# Designing a Nanobody Against a DNA Repair Enzyme

## The target and its site

The target is DNA-N1-methyladenine dioxygenase from the marine bacterium *Marinomonas*. Enzymes of this kind remove methyl damage from DNA bases.

Target sequence (possibly one domain of the protein): MSQLQSRLFWERESLTMFGHEVSVPRQVAFIADEGVCYRYSGKDHLGTGWPDWLLAIKKEAESLAQQPFNAVLLNWYQDGDEYMGWHADDEKALGPAPVVAMLSLGATRPFLFRLKANHVIKHKVELEHASWLIMSASTQVLWQHSLPVRKRIKEERISLTFRLLL

The site has two characters. One side is a helix carrying Ala56, Glu60, Ser63 and Leu64, with Gln66 in the loop just beyond; apart from Ala56 and Leu64, it is mostly polar. The other side is built from strands and is much greasier: Phe113, His123, Val125, Leu133, Ile134 and Met135, with the aromatic rings of Trp132 and Trp143. Thr139, on another helix, sits near Phe113 and His123.

The binder is a nanobody, a single antibody domain that binds mainly through three loops, CDR1 to CDR3. Its residues are numbered straight along the chain, not by an antibody scheme.

Starting binder sequence: QVKLQESGGGLVQPGESLTLSCAVSVRNGRIERMGWYRQAPGKQREMVASINDKFPDRYLDSVKGRFTVSRDNTKNTVKLQMNSLKPEDTAIYYCNALVHQGFVSLSYWGQGTQVTVSS

Predicted structure:
Amino acid sequence: MSQLQSRLFWERESLTMFGHEVSVPRQVAFIADEGVCYRYSGKDHLGTGWPDWLLAIKKEAESLAQQPFNAVLLNWYQDGDEYMGWHADDEKALGPAPVVAMLSLGATRPFLFRLKANHVIKHKVELEHASWLIMSASTQVLWQHSLPVRKRIKEERISLTFRLLL
Amino acid sequence: QVKLQESGGGLVQPGESLTLSCAVSVRNGRIERMGWYRQAPGKQREMVASINDKFPDRYLDSVKGRFTVSRDNTKNTVKLQMNSLKPEDTAIYYCNALVHQGFVSLSYWGQGTQVTVSS
Repeated sequence: MSQLQSRLFWERESLTMFGHEVSVPRQVAFIADEGVCYRYSGKDHLGTGWPDWLLAIKKEAESLAQQPFNAVLLNWYQDGDEYMGWHADDEKALGPAPVVAMLSLGATRPFLFRLKANHVIKHKVELEHASWLIMSASTQVLWQHSLPVRKRIKEERISLTFRLLL
Repeated sequence: QVKLQESGGGLVQPGESLTLSCAVSVRNGRIERMGWYRQAPGKQREMVASINDKFPDRYLDSVKGRFTVSRDNTKNTVKLQMNSLKPEDTAIYYCNALVHQGFVSLSYWGQGTQVTVSS
């Protein structure tokens, strides 16, 4: 945890809402193969290669998902007030059948899914420290996911979400 | 909903053997992968051995030929036979299982068991 926090260039990205700039409720870092570019939250991110300390984690992700990955998006939630709203990892840069491997570090947080076709159909999992979540292509096609606010949680969480960008 | 229980750790002399066991209780889901990881004091946790229904067993290079992973699917138990133990094998050994649960797969950890090889 502490090495990730000190070794990466973290930034808090922002959005424009109703003519005002609003910060996203988390900090973000991006690591990818040299030359890989990714637009996330309205900002371009460019890969410059992988630090050595992350290579073992990347290999574990690829082994669990049974495919290569060329990028990882890191999200740092300082406490339970920081969150990620409903979305799917289905943007064009990920291709038609994206597989995503996510490592959770730190505080256990609930992770919610809802069916795109019917938001009443929901599922919850608990993302514990050092756990992996593998979301298949069908997951991204059919479901949205979120990391909701949990004000009682005072500890931080970092997620490492591995992706294959086209 | 998923519980893992390690056993078999202890204190041994160099060159001796131990067998670690991990019992996995899964109420809903299918076990896709099981594995053993270890963490020595002041070091990062590392994969030691993994077993998967579809792919060959994998081993950390420093334990190849000495350690053997095996699985009893009827009991949802994975074992790690550790032969020719060395002081550098001293660590807390953790069981991990990747479980497919509907439309996602999620990994779970056991509590760990201490293996100490005297110096």

In the starting model, CDR3 covers the strands while CDR1, CDR2 and part of the framework face the helix. The structures and the binding effects described here all come from a structure prediction model; none was tested in a laboratory. Each design below was compared with the parent sequence, meaning the best design up to that point.

## The CDR3 pocket and the CDR1 patch

The first mutation was phenylalanine 103 to isoleucine, in CDR3. In the parent sequence, Phe103 lay against the target's Phe113, His123, Thr139 and Trp143, and its backbone hydrogen-bonded to Thr139. With isoleucine 103 in place, the binder appeared to match the parent sequence in predicted affinity, so the parent stayed. The new side chain still met Phe113, His123 and Trp143, and the backbone bond remained. Probably any fairly large greasy side chain can fill this spot.

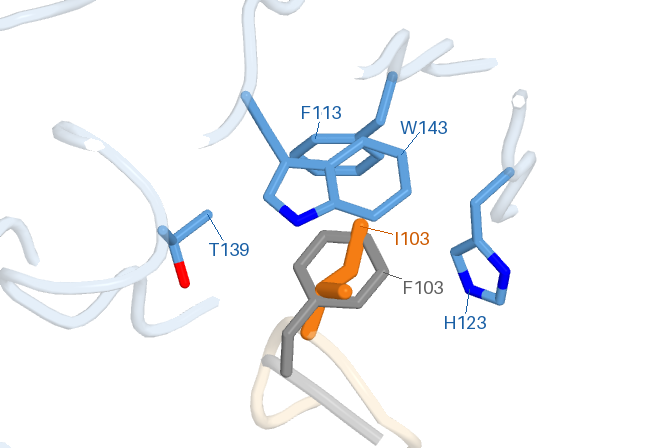
Binder phenylalanine 103 to isoleucine, with the old side chain in gray, the new one in orange, and target residues Phe113, His123, Thr139 and Trp143 in blue. Each close-up shows one of several predicted models, with close polar atoms joined by dashes; only those that persist from model to model count as bonds in the text.

Next came arginine 33 to tyrosine, in CDR1. Arg33 hydrogen-bonded to both the side chain and the backbone of the target's Ser63, and rested on Ser63 and Leu64. If you made this mutation in the parent sequence, predicted binding stayed put, and the change was not kept. Tyr33 gave up the bonds to Ser63 and leaned on Leu64 alone. Its aromatic ring against a greasy leucine may have made up for the lost polar contacts.

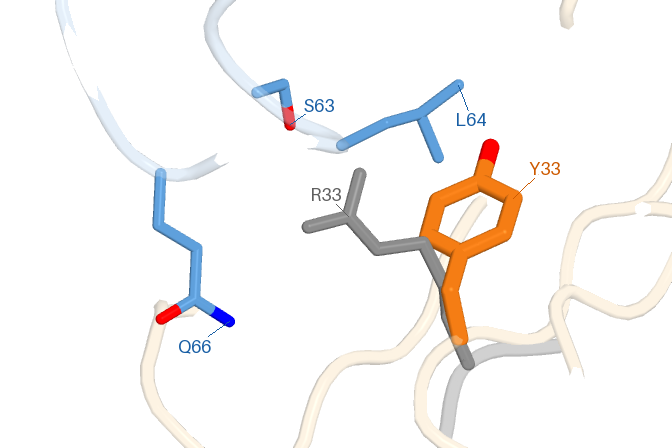
Binder arginine 33 to tyrosine, beside target residues Ser63, Leu64 and Gln66.

The following design paired two mutations: arginine 33 to serine, and phenylalanine 55 to glutamine in CDR2. Arg33 had the contacts just described, while Phe55 lay against the target's Gln66. After the pair, the predicted affinity was higher, and this design became the new parent sequence. Ser33 was left with only a faint contact to Leu64. Gln55 hydrogen-bonded to Ser63, and nearby Asn52 and Lys54 both engaged Gln66. A polar side chain at 55 plausibly suits this polar patch better than a phenylalanine, though the pair was not separated.

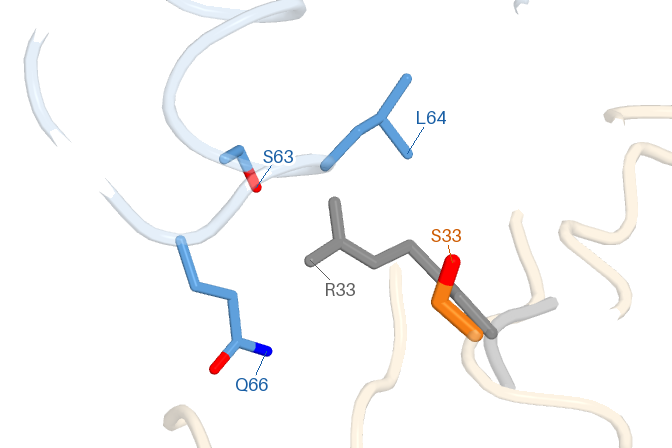
Binder arginine 33 to serine, beside target residues Ser63, Leu64 and Gln66.

## The CDR3 strand

Attention moved to serine 105 to glutamate together with serine 107 to phenylalanine. In CDR3, Ser105 and Ser107 paired backbone to backbone with the target's Ile134 and Trp132. Each also touched its partner's side chain, and Ser107's own side chain bonded to the backbone of Trp132. For this double mutation, predicted binding to the target was much lower, and the parent was retained. The model could no longer place the binder with confidence, so there are no new contacts to interpret. A charged glutamate beside greasy Ile134 is one plausible problem, but the phenylalanine may share the blame.

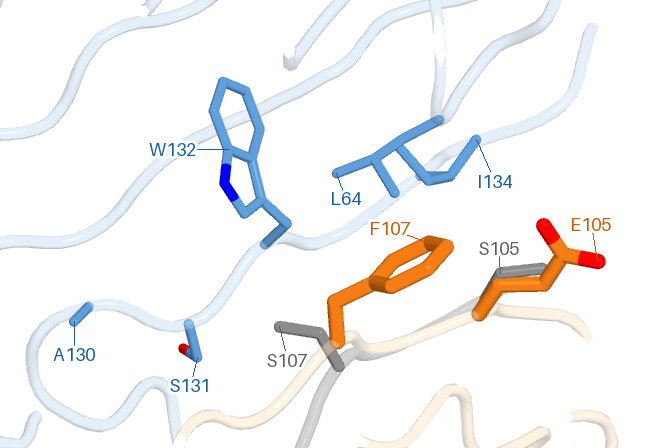
Binder serine 105 to glutamate and serine 107 to phenylalanine, with target residues Leu64, Ala130, Ser131, Trp132 and Ile134.

The same two positions then took serine 105 to methionine and serine 107 to aspartate, starting from the same serine contacts. The model suggested that this pair left affinity for the target far lower than before, and the parent stayed in place. Again the binding arrangement was too uncertain to read. Aspartate's negative charge would sit poorly against Trp132, but this design alone cannot say which mutation did the harm.

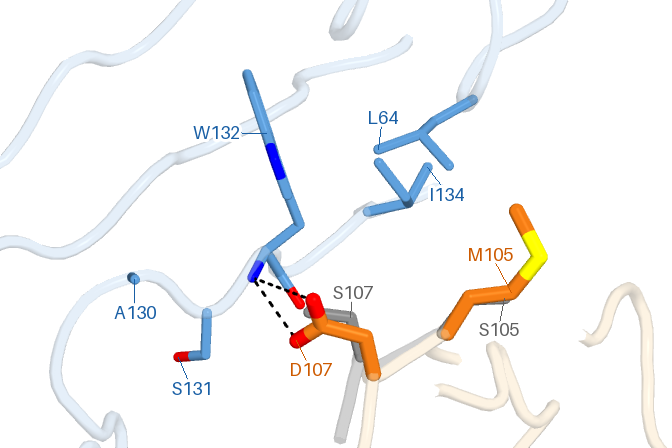
Binder serine 105 to methionine and serine 107 to aspartate, with target residues Leu64, Ala130, Ser131, Trp132 and Ile134.

Back at the pocket, phenylalanine 103 to tryptophan tried a bulkier ring where Phe103 met Phe113, His123, Thr139 and Trp143. As a result of this mutation, predicted affinity held, and the parent was unchanged. Trp103 kept the contacts with Phe113, His123 and Trp143, plus the backbone bond to Thr139. The extra aromatic surface found no new partner, which may be why it brought no gain.

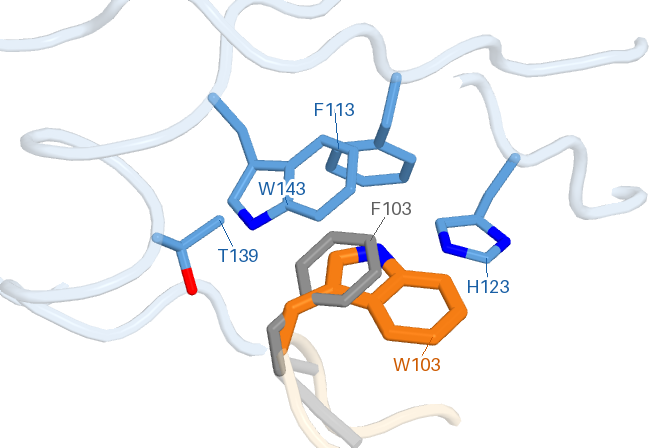
Binder phenylalanine 103 to tryptophan, with target residues Phe113, His123, Thr139 and Trp143.

Valine 104 to arginine and leucine 106 to valine came together. Val104 had rested on the target's Phe113 and Leu133, and Leu106 on Leu133. With both in place, the binder appeared to underperform the parent sequence, which was kept. In the model, Arg104 lost Phe113 and held only Leu133, while Val106 swapped Leu133 for Val125. A positive charge is a likely misfit on such a greasy surface, though the smaller valine could also have contributed.

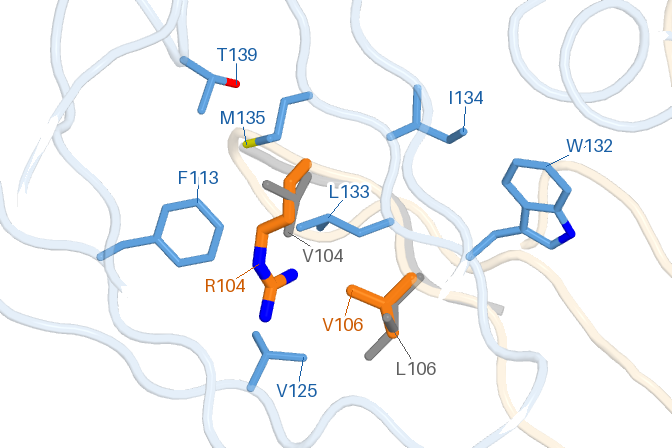
Binder valine 104 to arginine and leucine 106 to valine, with target residues Phe113, Val125, Trp132, Leu133, Ile134, Met135 and Thr139.

Another pair followed: phenylalanine 103 to leucine and leucine 106 to isoleucine. Phe103 filled the pocket as before, and Leu106 touched Leu133. If you made both changes, predicted binding stayed put, so neither was carried forward. Leu103 retained Phe113, His123, Trp143 and the backbone bond. Ile106 met Val125 as well as Leu133, and Val104 gained a contact with Met135. Swapping one greasy side chain for another seems to have preserved the character of the surface.

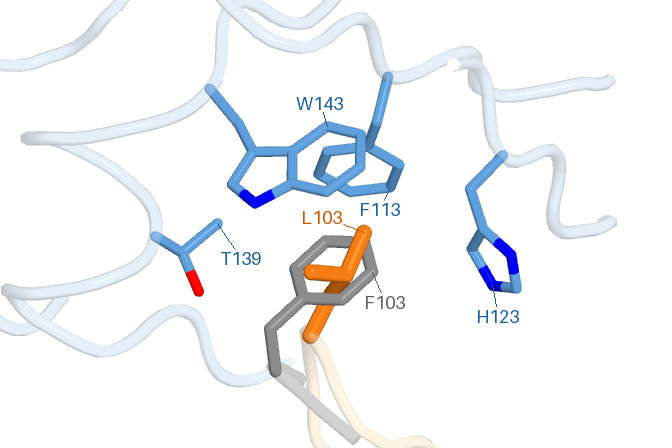
Binder phenylalanine 103 to leucine, with target residues Phe113, His123, Thr139 and Trp143.

Serine 105 to methionine was then made alone. Ser105 paired with Ile134 through its backbone and lay against it. After this mutation, the predicted affinity was the same, and the parent remained. Met105 kept both contacts, while Gln55 moved its hydrogen bond from Ser63 to Gln66, and Asn52 and Lys54 let Gln66 go. Since methionine is tolerated here by itself, the earlier collapse alongside aspartate 107 probably depended on the aspartate.

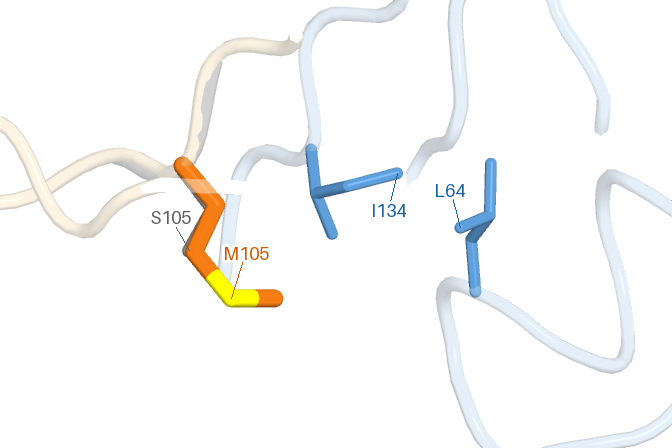
Binder serine 105 to methionine, with target residues Leu64 and Ile134.

## Where the loops meet the helix

The next design joined glutamine 55 to tyrosine with phenylalanine 103 to methionine. Gln55 hydrogen-bonded to Ser63, and Phe103 sat in its usual pocket. For this pair, predicted binding to the target was lower, and the parent was kept. Met103 reproduced every contact of Phe103. Tyr55 lay against Gln66 but lost the bond to Ser63, and the bonds from Tyr37 to Glu60 and from Asn52 to Gln66 went too. The lost polar contacts around position 55 are the likelier cause, though the pair was not split.

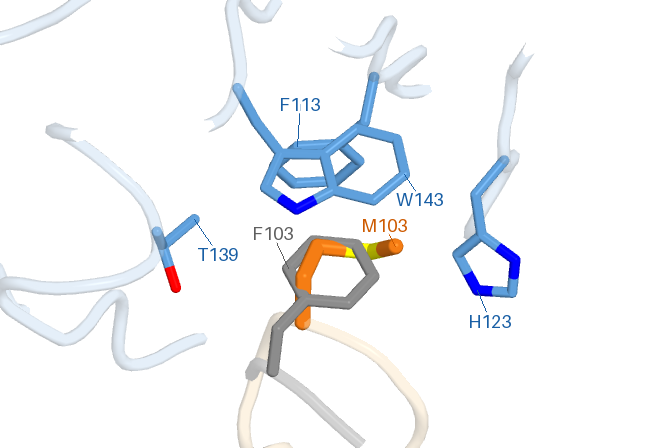
Binder phenylalanine 103 to methionine, with target residues Phe113, His123, Thr139 and Trp143.

Serine 33 to tyrosine revisited CDR1, where Ser33 had only its faint touch on Leu64. The model suggested that this mutation left affinity for the target higher than before, and it was carried into the new parent sequence. Tyr33 now lay across Ser63 and Leu64, although Asn52 and Lys54 lost their contacts with Gln66. The large aromatic side chain probably covers Leu64 far better than a small serine can.

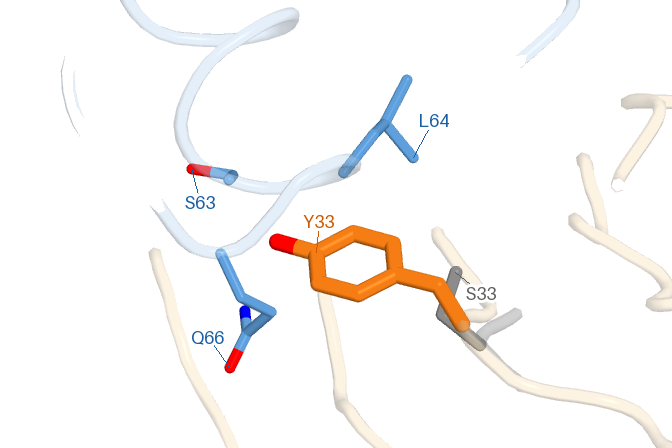
Binder serine 33 to tyrosine, with target residues Ser63, Leu64 and Gln66.

Phenylalanine 103 to proline was then combined with serine 107 to isoleucine. Phe103 still filled its pocket, and Ser107 still bonded to Trp132 through both backbone and side chain. As a result of the pair, predicted affinity increased, and both mutations joined the parent. Pro103 kept Phe113, His123, Trp143 and the backbone bond to Thr139. Ile107 kept its backbone pairing and touched Leu64 as well as Trp132. The whole binder also shifted: Tyr33 now hydrogen-bonded to the backbone of Leu64 and rested on Gln66, while Tyr37 exchanged Glu60 for a bond to Ser63. Isoleucine's greasy fit between Leu64 and Trp132 may have helped, but proline's share is unknown.

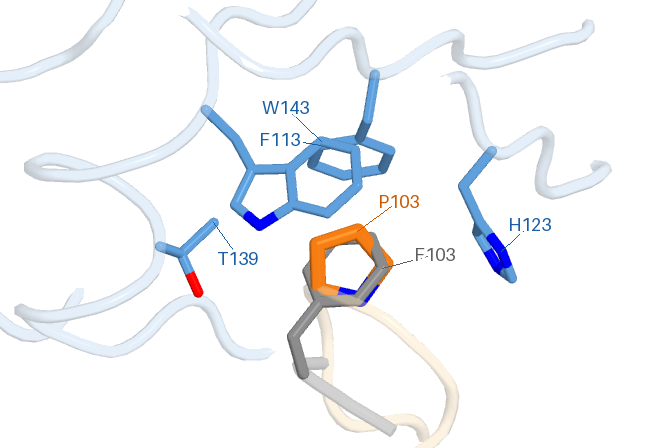
Binder phenylalanine 103 to proline, with target residues Phe113, His123, Thr139 and Trp143.

## Testing the new arrangement

Tyrosine 33 to histidine altered the residue that now bonded to Leu64's backbone and rested on Gln66. With histidine 33 in place, the binder appeared to underperform the parent sequence by a wide margin in predicted affinity, and tyrosine stayed. His33 still lay against Gln66 but no longer bonded to Leu64. A new bond from Asp57 to Gln66 did not compensate. Losing the tyrosine's hydrogen bond is the simplest explanation.

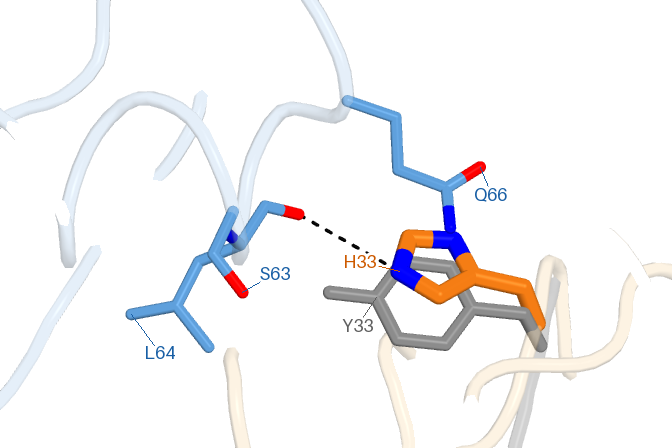
Binder tyrosine 33 to histidine, with target residues Ser63, Leu64 and Gln66.

Arginine 58 to lysine, in CDR2, was paired with leucine 106 to valine. Arg58 lay along Gln66, and Leu106 touched Val125 and Leu133. If you made both mutations, predicted binding went down sharply, and the parent stood. Lys58 kept only a trace of contact with Gln66, and Val106 only slight ones with Val125 and Trp132. Valine's shorter side chain probably covers less of the greasy surface, but the lysine may matter as much.

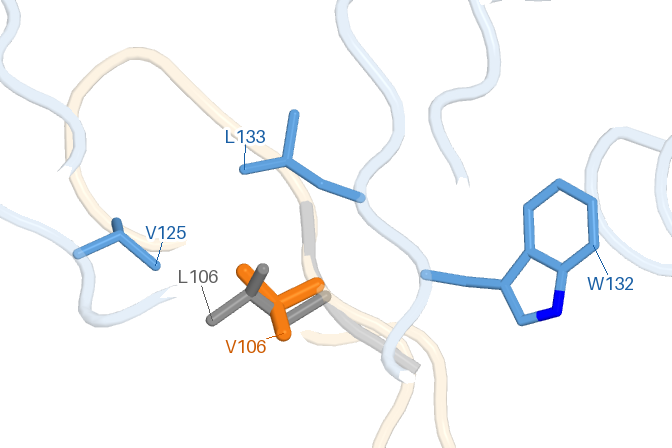
Binder leucine 106 to valine, with target residues Val125, Trp132 and Leu133.

Asparagine 96 to aspartate, at the start of CDR3, changed a residue with just a marginal contact to Leu64. After this mutation, the predicted affinity was lower, and asparagine was retained. Asp96 made the same marginal contact, so the contacts do not explain the drop. The added negative charge is the obvious difference, but how it would do harm is unclear.

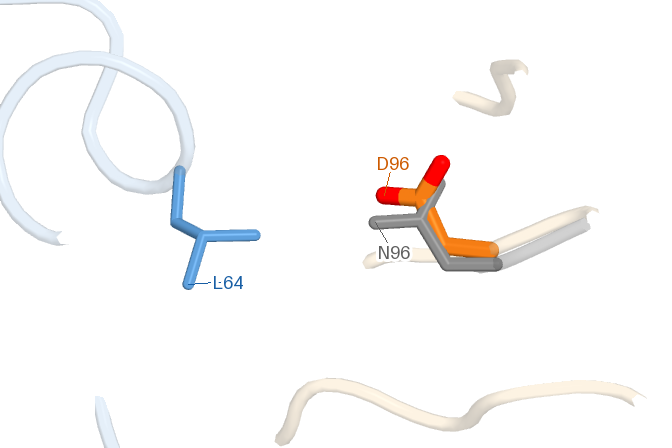
Binder asparagine 96 to aspartate, with target residue Leu64.

Tyrosine 33 to phenylalanine came with serine 105 to asparagine. Tyr33 bonded to Leu64's backbone and rested on Gln66, while Ser105 paired with Ile134 through its backbone. For this pair, predicted binding to the target was far lower, and the parent was kept. Phe33 still touched Gln66 but, lacking tyrosine's hydroxyl, lost the bond to Leu64. Asn105 kept its pairing, yet Arg58 and Leu98 lost their contacts with Gln66 and Ile134. The missing hydroxyl is a likely factor, though asparagine's part cannot be ruled out.

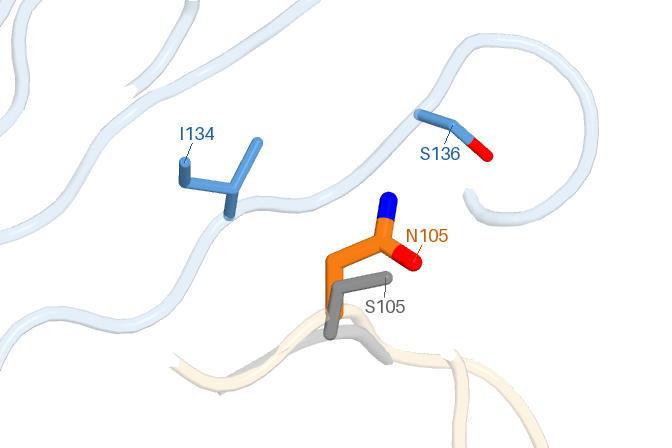
Binder serine 105 to asparagine, with target residues Ile134 and Ser136.

Leucine 98 to tyrosine was joined by proline 103 to lysine. Leu98 rested on Ile134, and Pro103 on Phe113, His123 and Trp143, with its backbone bonded to Thr139. The model suggested that this pair left affinity for the target far lower than before, so neither was adopted. Lys103 kept the backbone bond but touched only Trp143. Tyr98 bonded to Leu64's backbone, while Tyr33 lost both that bond and Gln66. Lysine's charge probably suits the greasy pocket badly, but the two effects cannot be separated.

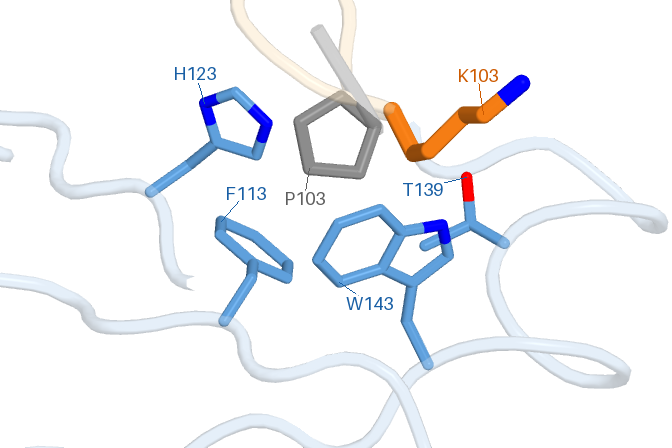
Binder proline 103 to lysine, with target residues Phe113, His123, Thr139 and Trp143.

## The best design

The best design overall was the one with proline 103 and isoleucine 107. Relative to the start it carries tyrosine 33, glutamine 55, proline 103 and isoleucine 107, and its predicted affinity is far higher.

Best binder sequence: QVKLQESGGGLVQPGESLTLSCAVSVRNGRIEYMGWYRQAPGKQREMVASINDKQPDRYLDSVKGRFTVSRDNTKNTVKLQMNSLKPEDTAIYYCNALVHQGPVSLIYWGQGTQVTVSS

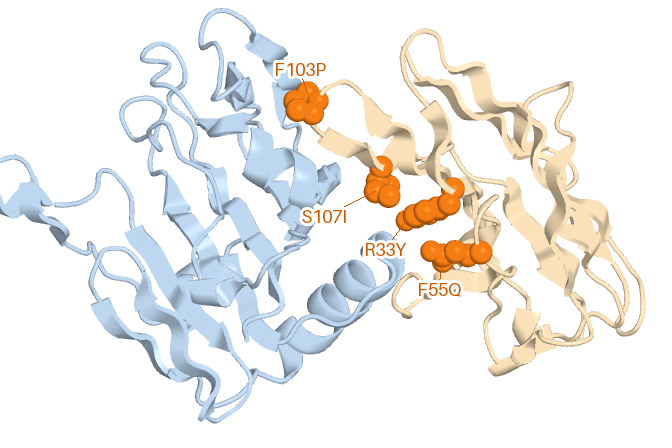
The whole complex, with the target in pale blue, the binder in pale orange, and the side chains that differ from the start shown as orange spheres.

## What this target wants from a binder

The predictions favor a greasy CDR3 on the strands and a more polar, hydrogen-bonding surface at the helix.

At position 103, the pocket formed by Phe113, His123 and Trp143 accepts many greasy side chains. Isoleucine and tryptophan each matched phenylalanine, and proline was part of the best design. Lysine appeared only in a design that fell sharply. Positions 104 and 106 also favor greasy residues: arginine 104 and valine 106 appeared only in weaker designs, always with a partner mutation, while isoleucine 106 did no visible harm.

Positions 105 and 107 pair with the target through their backbones. Methionine is tolerated at 105. At 107, isoleucine looks favorable in the best design, and aspartate is best avoided.

On the helix side, tyrosine 33 is the clearest preference once glutamine 55 is present. It beat serine, and in the final arrangement replacing it with histidine alone was costly. A polar glutamine at 55 looks better than phenylalanine or tyrosine, though it was never tested by itself. Keeping arginine 58 is the cautious choice, as is keeping asparagine 96, where aspartate was predicted to weaken binding for reasons the contacts do not show.